Q: The target is a GGDEF domain-containing protein from Methylomonas.

Target sequence: MDIDRFKRINDSYGHIIGDNVIKFVASLMCQFAFPHHHVARYGGEELAIIMPDTTLEEAREICENIRAAMEKSHLRRKANNEVIGIVTISIGIARLQCGENVENFIIRADKALYQAKENGRNRVVC

Starting nanobody, numbered sequentially along the chain: EVQLVESGGGLVQPGGSLRLSCAASGRTSSIVIMGWFRQAPGKGRELVASILSNDSLMYYPDSVEGRFTISRDNAKRMVYLQMNSLRAEDTAVYYCAARVGPFGRGGYEYWGQGTQVTVSS

The two are predicted to dock like this:
Amino acid sequence: MDIDRFKRINDSYGHIIGDNVIKFVASLMCQFAFPHHHVARYGGEELAIIMPDTTLEEAREICENIRAAMEKSHLRRKANNEVIGIVTISIGIARLQCGENVENFIIRADKALYQAKENGRNRVVC
Amino acid sequence: EVQLVESGGGLVQPGGSLRLSCAASGRTSSIVIMGWFRQAPGKGRELVASILSNDSLMYYPDSVEGRFTISRDNAKRMVYLQMNSLRAEDTAVYYCAARVGPFGRGGYEYWGQGTQVTVSS
Repeated sequence: MDIDRFKRINDSYGHIIGDNVIKFVASLMCQFAFPHHHVARYGGEELAIIMPDTTLEEAREICENIRAAMEKSHLRRKANNEVIGIVTISIGIARLQCGENVENFIIRADKALYQAKENGRNRVVC
Repeated sequence: EVQLVESGGGLVQPGGSLRLSCAASGRTSSIVIMGWFRQAPGKGRELVASILSNDSLMYYPDSVEGRFTISRDNAKRMVYLQMNSLRAEDTAVYYCAARVGPFGRGGYEYWGQGTQVTVSS
């Protein structure tokens, strides 16, 4: 997962607010994830969910619920109760194939994520 | 461990207001996010507000934005949900919940027992 236009958030509100947006997105991912799933920060603005024992269809549904919830979210800063516009996420999904190494698995997920961004962001691609 | 106790629920007419309170006790320093969930009969739990432990950000879904306000009193270890302009569809059991870290296993770790809010004429 990648937070859409995250540079604008940092530029507009500073890195402290940007880091807190990442924490919120992670908490939203955990809301929809099952207890046996694992949510992690993969890079600066990239997040990942590892979903053992989960079908591709279940994973797609969970990711779409996260995307939709984020799109419908209203974030406010405490300091001035200022609305931080709508923050959206782009999601790429891959299912581990038999005999596939971790590097290729991640590459397929990254490719799906790139397609989500290329297709206009704020969407899930498998 | 963390214990959460909700209070403030009750019966209210449409358009009315209620303030829910959540008292947190135990090892509360490790909590990163606290939130209010609601569950109507026959439906899943829905997050209706959350607040980061550093009080920097608050979240609301479309369904309650502009009507509900979450706040914290760190000195009293309290989280509040001010509910205004209540509607019949807001009728549910409201739960306070807390999560220790932004990353790791799915779900929230700590939950209160819930407080009933009923909006009816």

All structures and binding effects here are computed, not measured.

Is any binding penalty predicted from G106N, in the binder's CDR3?

A: Yes, a penalty. G106 forms a backbone hydrogen bond with the target's loop residue H37, and with asparagine the complex can't be modelled confidently. The spot may be too tight for it. The starting design remains the template, the best design so far.

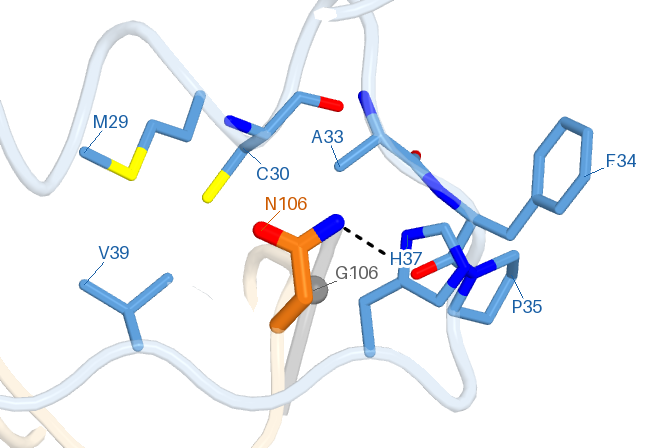
G106N near target C30, A33 and H37, with the old side chain gray, the new one orange and target residues blue. Only one of the repeated predictions is pictured each time, with dashes for its possible hydrogen bonds; the description keeps to bonds found in a majority of the models.

Q: How's predicted binding affected by G106R?

A: Very negatively. Again no reliable binding mode emerges. Arginine is long and charged, and probably can't fit where glycine lets the backbone approach target H37.

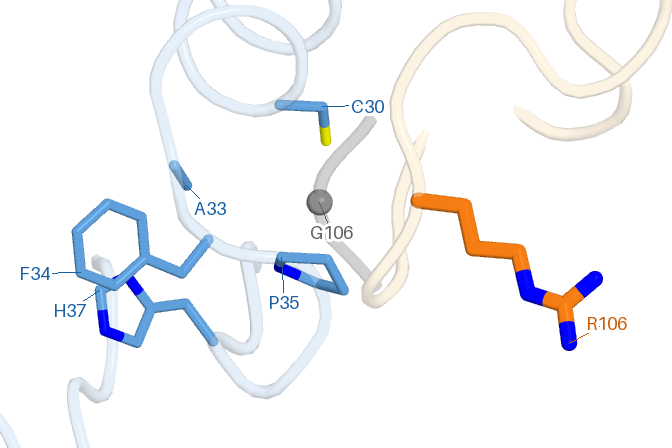
G106R beside target C30, A33, P35 and H37.

Q: Is the S56G mutant, in CDR2, expected to be a stronger binder than the template?

A: No, equivalent, so serine stays. Glycine loses the hydrogen bond to target N20 but keeps the backbone bond to target K78. The serine hydroxyl seems dispensable.

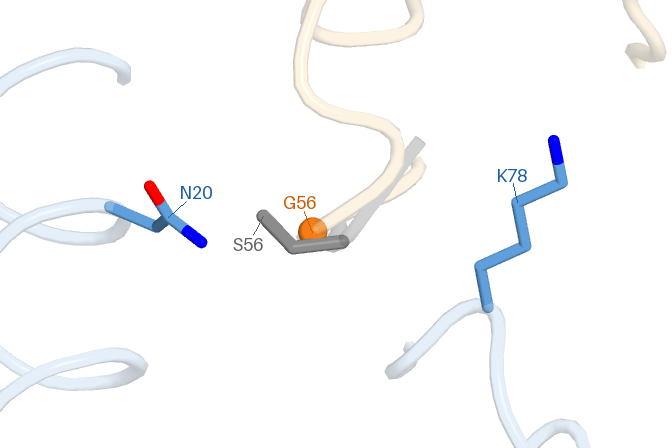
S56G with target N20 and K78.

Q: Would a mutant with S56W and the CDR3 substitution R105I be predicted to bind less well?

A: Yes, far less well. In the template, S56 bonds to target N20 and K78, while R105 only grazes target C30, P35, H37 and H38. The mutant has no dependable placement. Tryptophan's bulk could be responsible, but so could replacing the arginine.

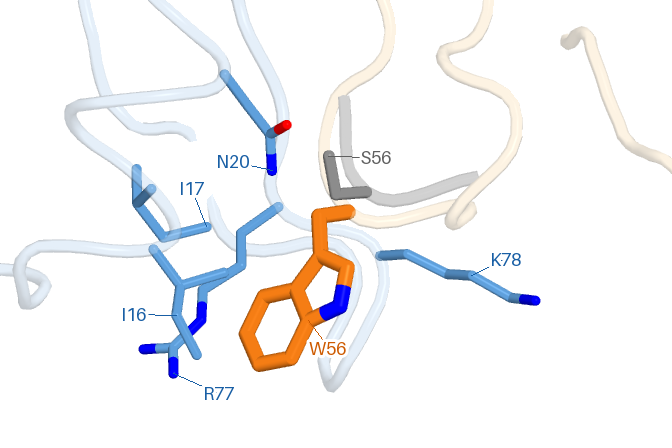
S56W near target I16, I17, N20 and K78.

Q: Would V32E, in CDR1, be a predicted gain or loss for binding?

A: A gain. Valine has no lasting contact with the target, whereas glutamate forms a salt bridge with K23 on the target's helix. Pairing those opposite charges plausibly explains the improvement, and this mutant becomes the template.

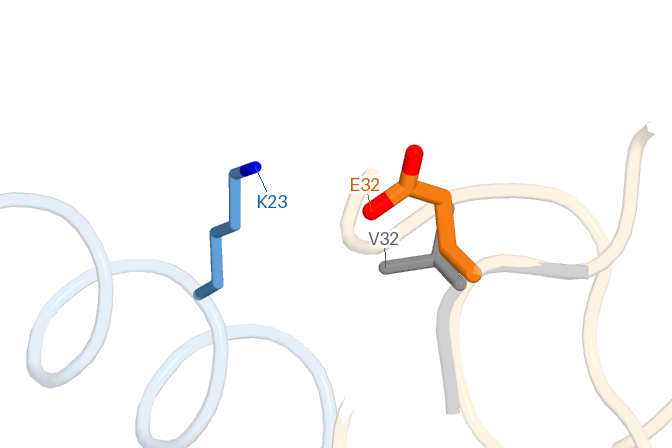
V32E with target K23.

Q: Is the mutant with G104Y and G106R, both in CDR3, modelled as worse at binding?

A: Yes, far worse. The glycines make backbone hydrogen bonds with target V39 and H37, and their replacement leaves the binding mode uncertain. G106R is already very damaging alone, so this says little about tyrosine at 104.

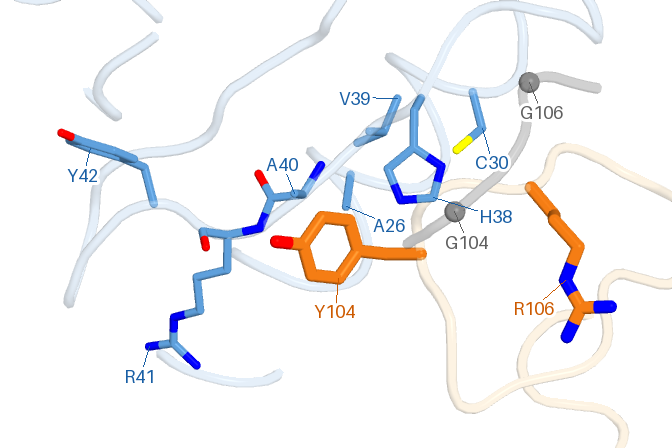
G104Y and G106R laid onto the earlier design's pose, near target C30, H38, V39 and R41.

Q: Is there any expected binding penalty from G106A?

A: None, and no bonus either. Alanine preserves the backbone bond to target H37 and adds packing against target C30, A33 and H37. A methyl group apparently fits where larger side chains don't. The template keeps glycine.

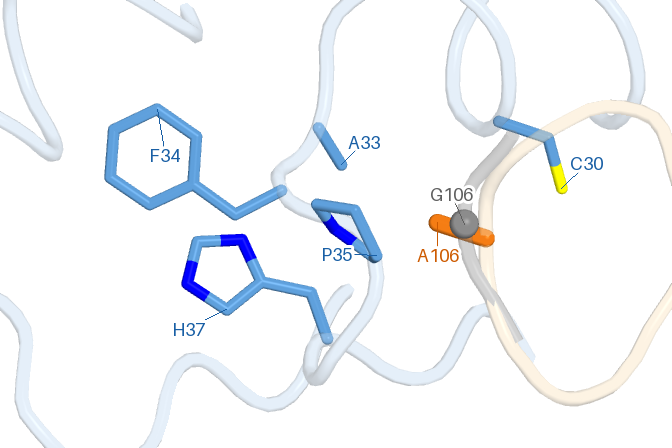
G106A among target C30, A33 and H37.

Q: How's predicted binding affected by Y59M in CDR2, together with F103Y and Y108F in CDR3?

A: Positively, and all three enter the template. M59 lies against target F24, S73 and L75, as tyrosine did. Y103 retains phenylalanine's contacts with target A26, A40, R41 and L47, though not V39. F108 rests on target Q31, where tyrosine had no steady contact. Meanwhile, the binder's L47 stops packing on target Q31, and its M58 on target R76. The new F108 contact may help, but no substitution can be credited individually.

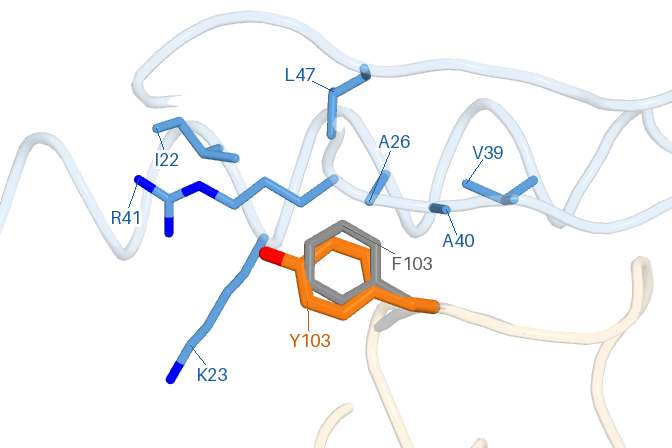
F103Y among target A26, V39, A40, R41 and L47.

Q: Is the mutant combining L52Q in CDR2 with G104A and G106Y a stronger binder in the predictions?

A: No, much weaker, and it finds no convincing fit. In the template, L52 sits against target N20 and F24, G104 bonds to target V39's backbone, and G106 to those of target F34 and H37. A bulky residue at 106 is a likely culprit, though the other two substitutions may contribute.

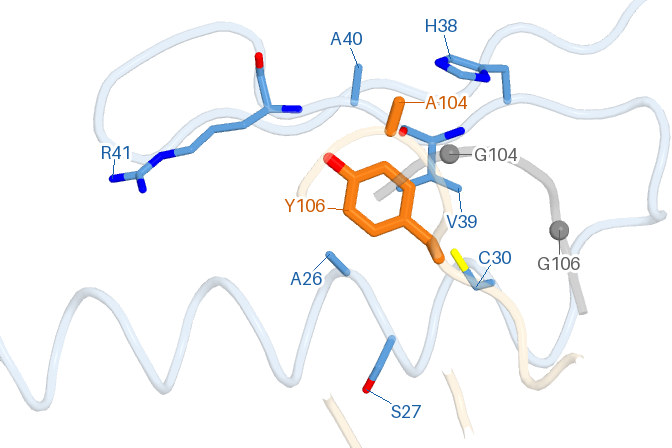
G106Y and G104A laid onto the earlier design's pose, near target C30, H38, V39 and A40.

Q: Would G106A, on this template, be expected to bind the target less well?

A: No, about as well. Alanine again nestles against target C30, A33 and H37, keeping the backbone bond to H37 but losing the one to F34. The trade seems even, and glycine stays.

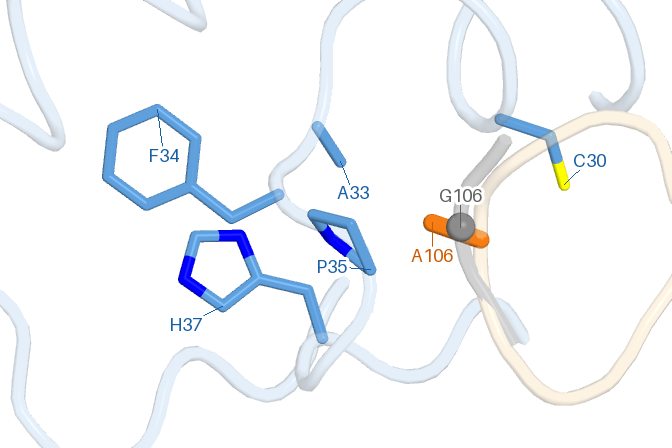
G106A beside target C30, A33, F34 and H37.

Q: Would I33L in CDR1 plus L57F in CDR2 be a computed gain or loss for binding?

A: A loss. L33 keeps isoleucine's contact with target S27 and adds F24. F57 keeps leucine's contacts with target N20, V21, F24 and R77, and also reaches I17, L75 and I84. The broader contact doesn't explain the decline, and either substitution could cause it.

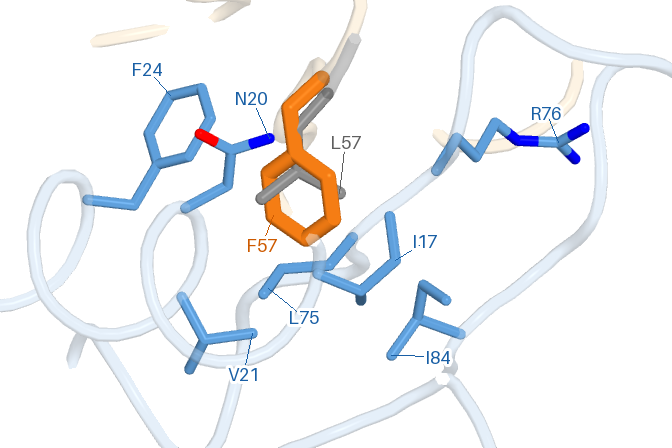
L57F among target I17, V21, F24, L75 and I84.

Q: Is the L57M mutant predicted to be worse at binding?

A: No, they're comparable. Methionine gives up target V21 and picks up I17, L75 and I84. This largely hydrophobic patch between the target's helix and strand seems to accept either flexible, nonpolar side chain. Leucine stays.

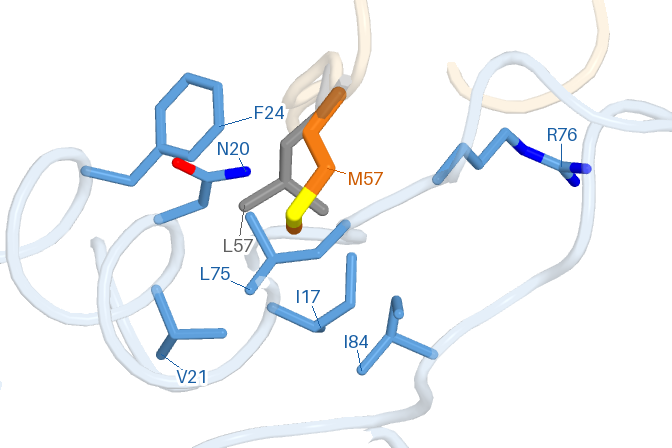
L57M among target I17, V21, F24, L75 and I84.

Q: Does I51L, in CDR2, carry any predicted binding penalty?

A: None, and no bonus either. Both isomers merely brush target F24, so the swap changes little at the interface and isn't kept.

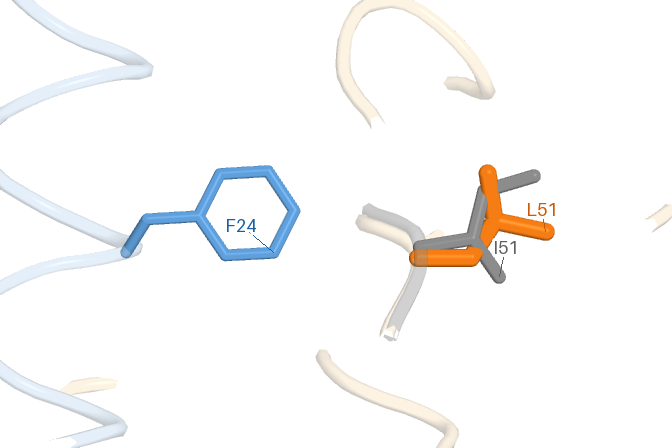
I51L near target F24.

Q: How's modelled binding affected by S50T and L57K in CDR2, with G104E?

A: Very negatively. In the template, S50 hardly meets target F24, L57 occupies the hydrophobic patch, and G104 bonds to target V39. The mutant can't be positioned with confidence. Burying charge at 57 or crowding the backbone at 104 could each be costly, but the effects can't be separated.

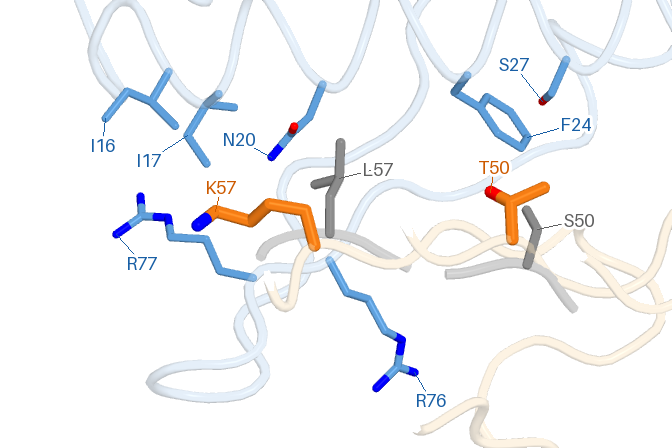
L57K and S50T near target I17, N20, F24 and S27.

Q: Is the mutant with N54T in CDR2 and Y103L expected to be a stronger binder?

A: No, far weaker. Position 54 only skims target N20 with either residue. Y103 covers target A26, A40, R41 and L47, whereas leucine reaches just V39 and A40. Binder G106 also loses its backbone bond to target F34, although binder L47 regains target Q31. Losing the broad aromatic ring is the likelier cause, but N54T isn't ruled out.

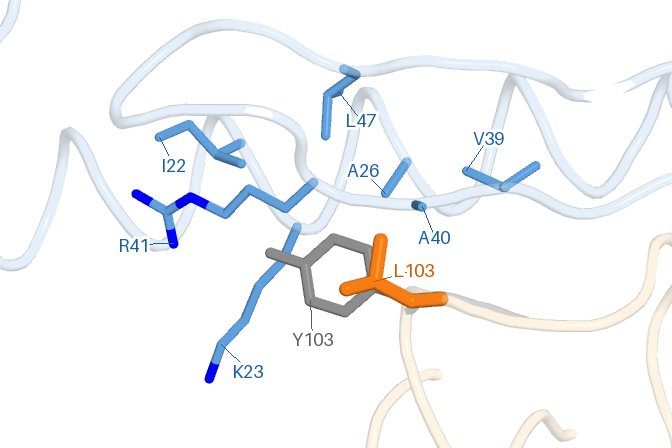
Y103L among target A26, V39, A40, R41 and L47.

Q: Would the S56I mutant be predicted to bind less well than the template?

A: No, it would bind better, and it becomes the template. Isoleucine drops the hydrogen bond to target N20 and keeps the backbone bond to target K78. Glycine does that too without a benefit, so these contacts don't explain the gain. A small shift in fit might: binder L52 now touches target K23, and binder R105 hydrogen-bonds to target P35's backbone.

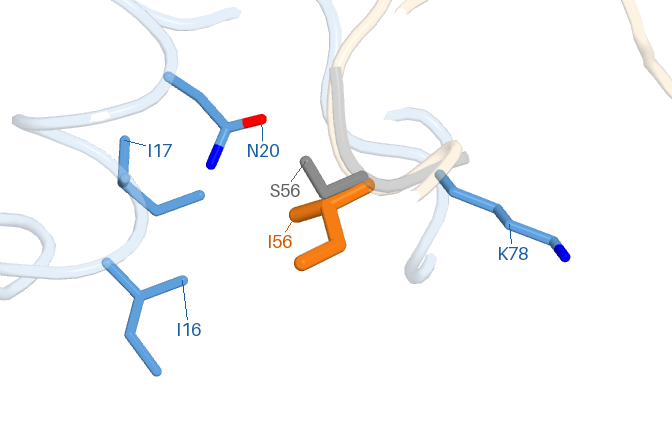
S56I near target I16, I17, N20 and K78.

Q: Would P102L in CDR3, together with G106A, be an expected gain or loss for binding?

A: A gain, and both join the template. L102 leans on target K23, as proline did. A106 packs against target C30, A33 and H37, retaining the backbone bond to H37 but not F34. Elsewhere, binder L57 gains target I17 and binder M59 gains target L28. Since G106A alone is neutral on earlier templates, P102L or the pairing may be responsible, perhaps because removing proline lets the loop settle differently.

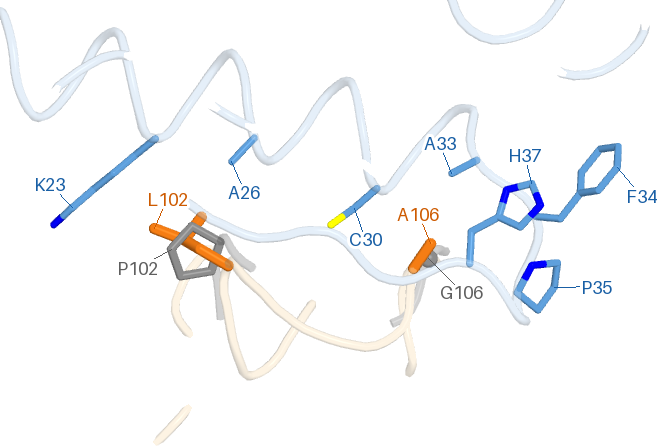
G106A and P102L with target K23, C30, A33 and H37.

Q: Is the mutant with S50D and M58L, both in CDR2, computed to be worse at binding?

A: No, they're comparable. Where serine scarcely reaches target F24, aspartate packs against it and hydrogen-bonds to target S27. L58 keeps the backbone bond to target R76 but loses methionine's contact with target K78. These effects may cancel, or both may be small. Neither substitution is kept.

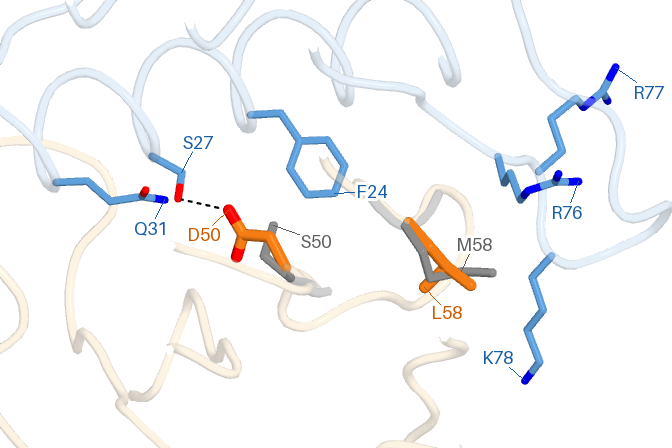
M58L and S50D near target F24, S27, R76 and K78.

Q: Which design comes out best overall?

A: The one carrying V32E, S56I, Y59M, P102L, F103Y, G106A and Y108F. It has a confidently modelled interface and is predicted to bind far better than the starting nanobody.

Its sequence: EVQLVESGGGLVQPGGSLRLSCAASGRTSSIEIMGWFRQAPGKGRELVASILSNDILMMYPDSVEGRFTISRDNAKRMVYLQMNSLRAEDTAVYYCAARVGLYGRAGFEYWGQGTQVTVSS

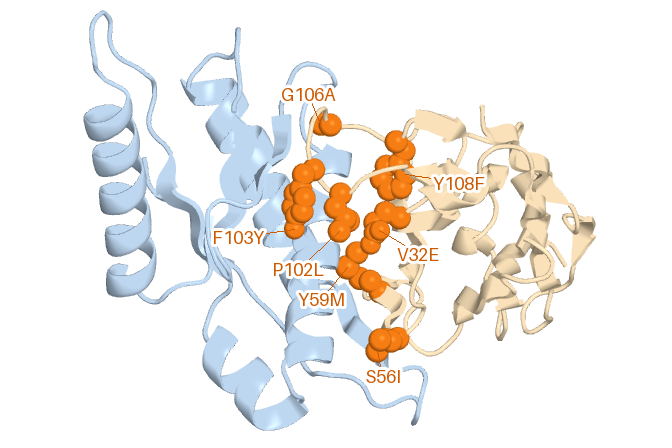
The whole final complex, with the target pale blue, the binder pale orange and side chains that differ from the start as orange spheres.

Q: What does this target want from a binder?

A: The predictions favor two main grips, both combining backbone hydrogen bonds with side-chain packing. In one, binder I56, M58, Y60 and D62 bond along the target's backbone from K78 to K72, while binder D55 and E65 form salt bridges with target K78 and R76. Nonpolar binder residues L52, L57 and M59 gather around target F24. Leucine or methionine suits position 57, and isoleucine is preferred over serine at 56.

In the other, CDR3 bonds to the backbone of target V39, H37 and C30 through positions 104, 106 and 107. The predictions favor glycine or alanine at 106, and an aromatic ring at 103 against target A26, A40 and R41. Binder L102 and F108 flank these, on target K23 and Q31, though each arrives with other substitutions. Glutamate at binder position 32 is also favored, but its salt bridge to target K23 isn't a steady feature of the final model.

The clearest thing to avoid is a side chain larger than alanine at 106. Replacing G104, putting charge at 57 or tryptophan at 56, and removing the ring at 103 all look risky, though that evidence comes only from combined substitutions. Extra contacts alone don't ensure better predicted binding.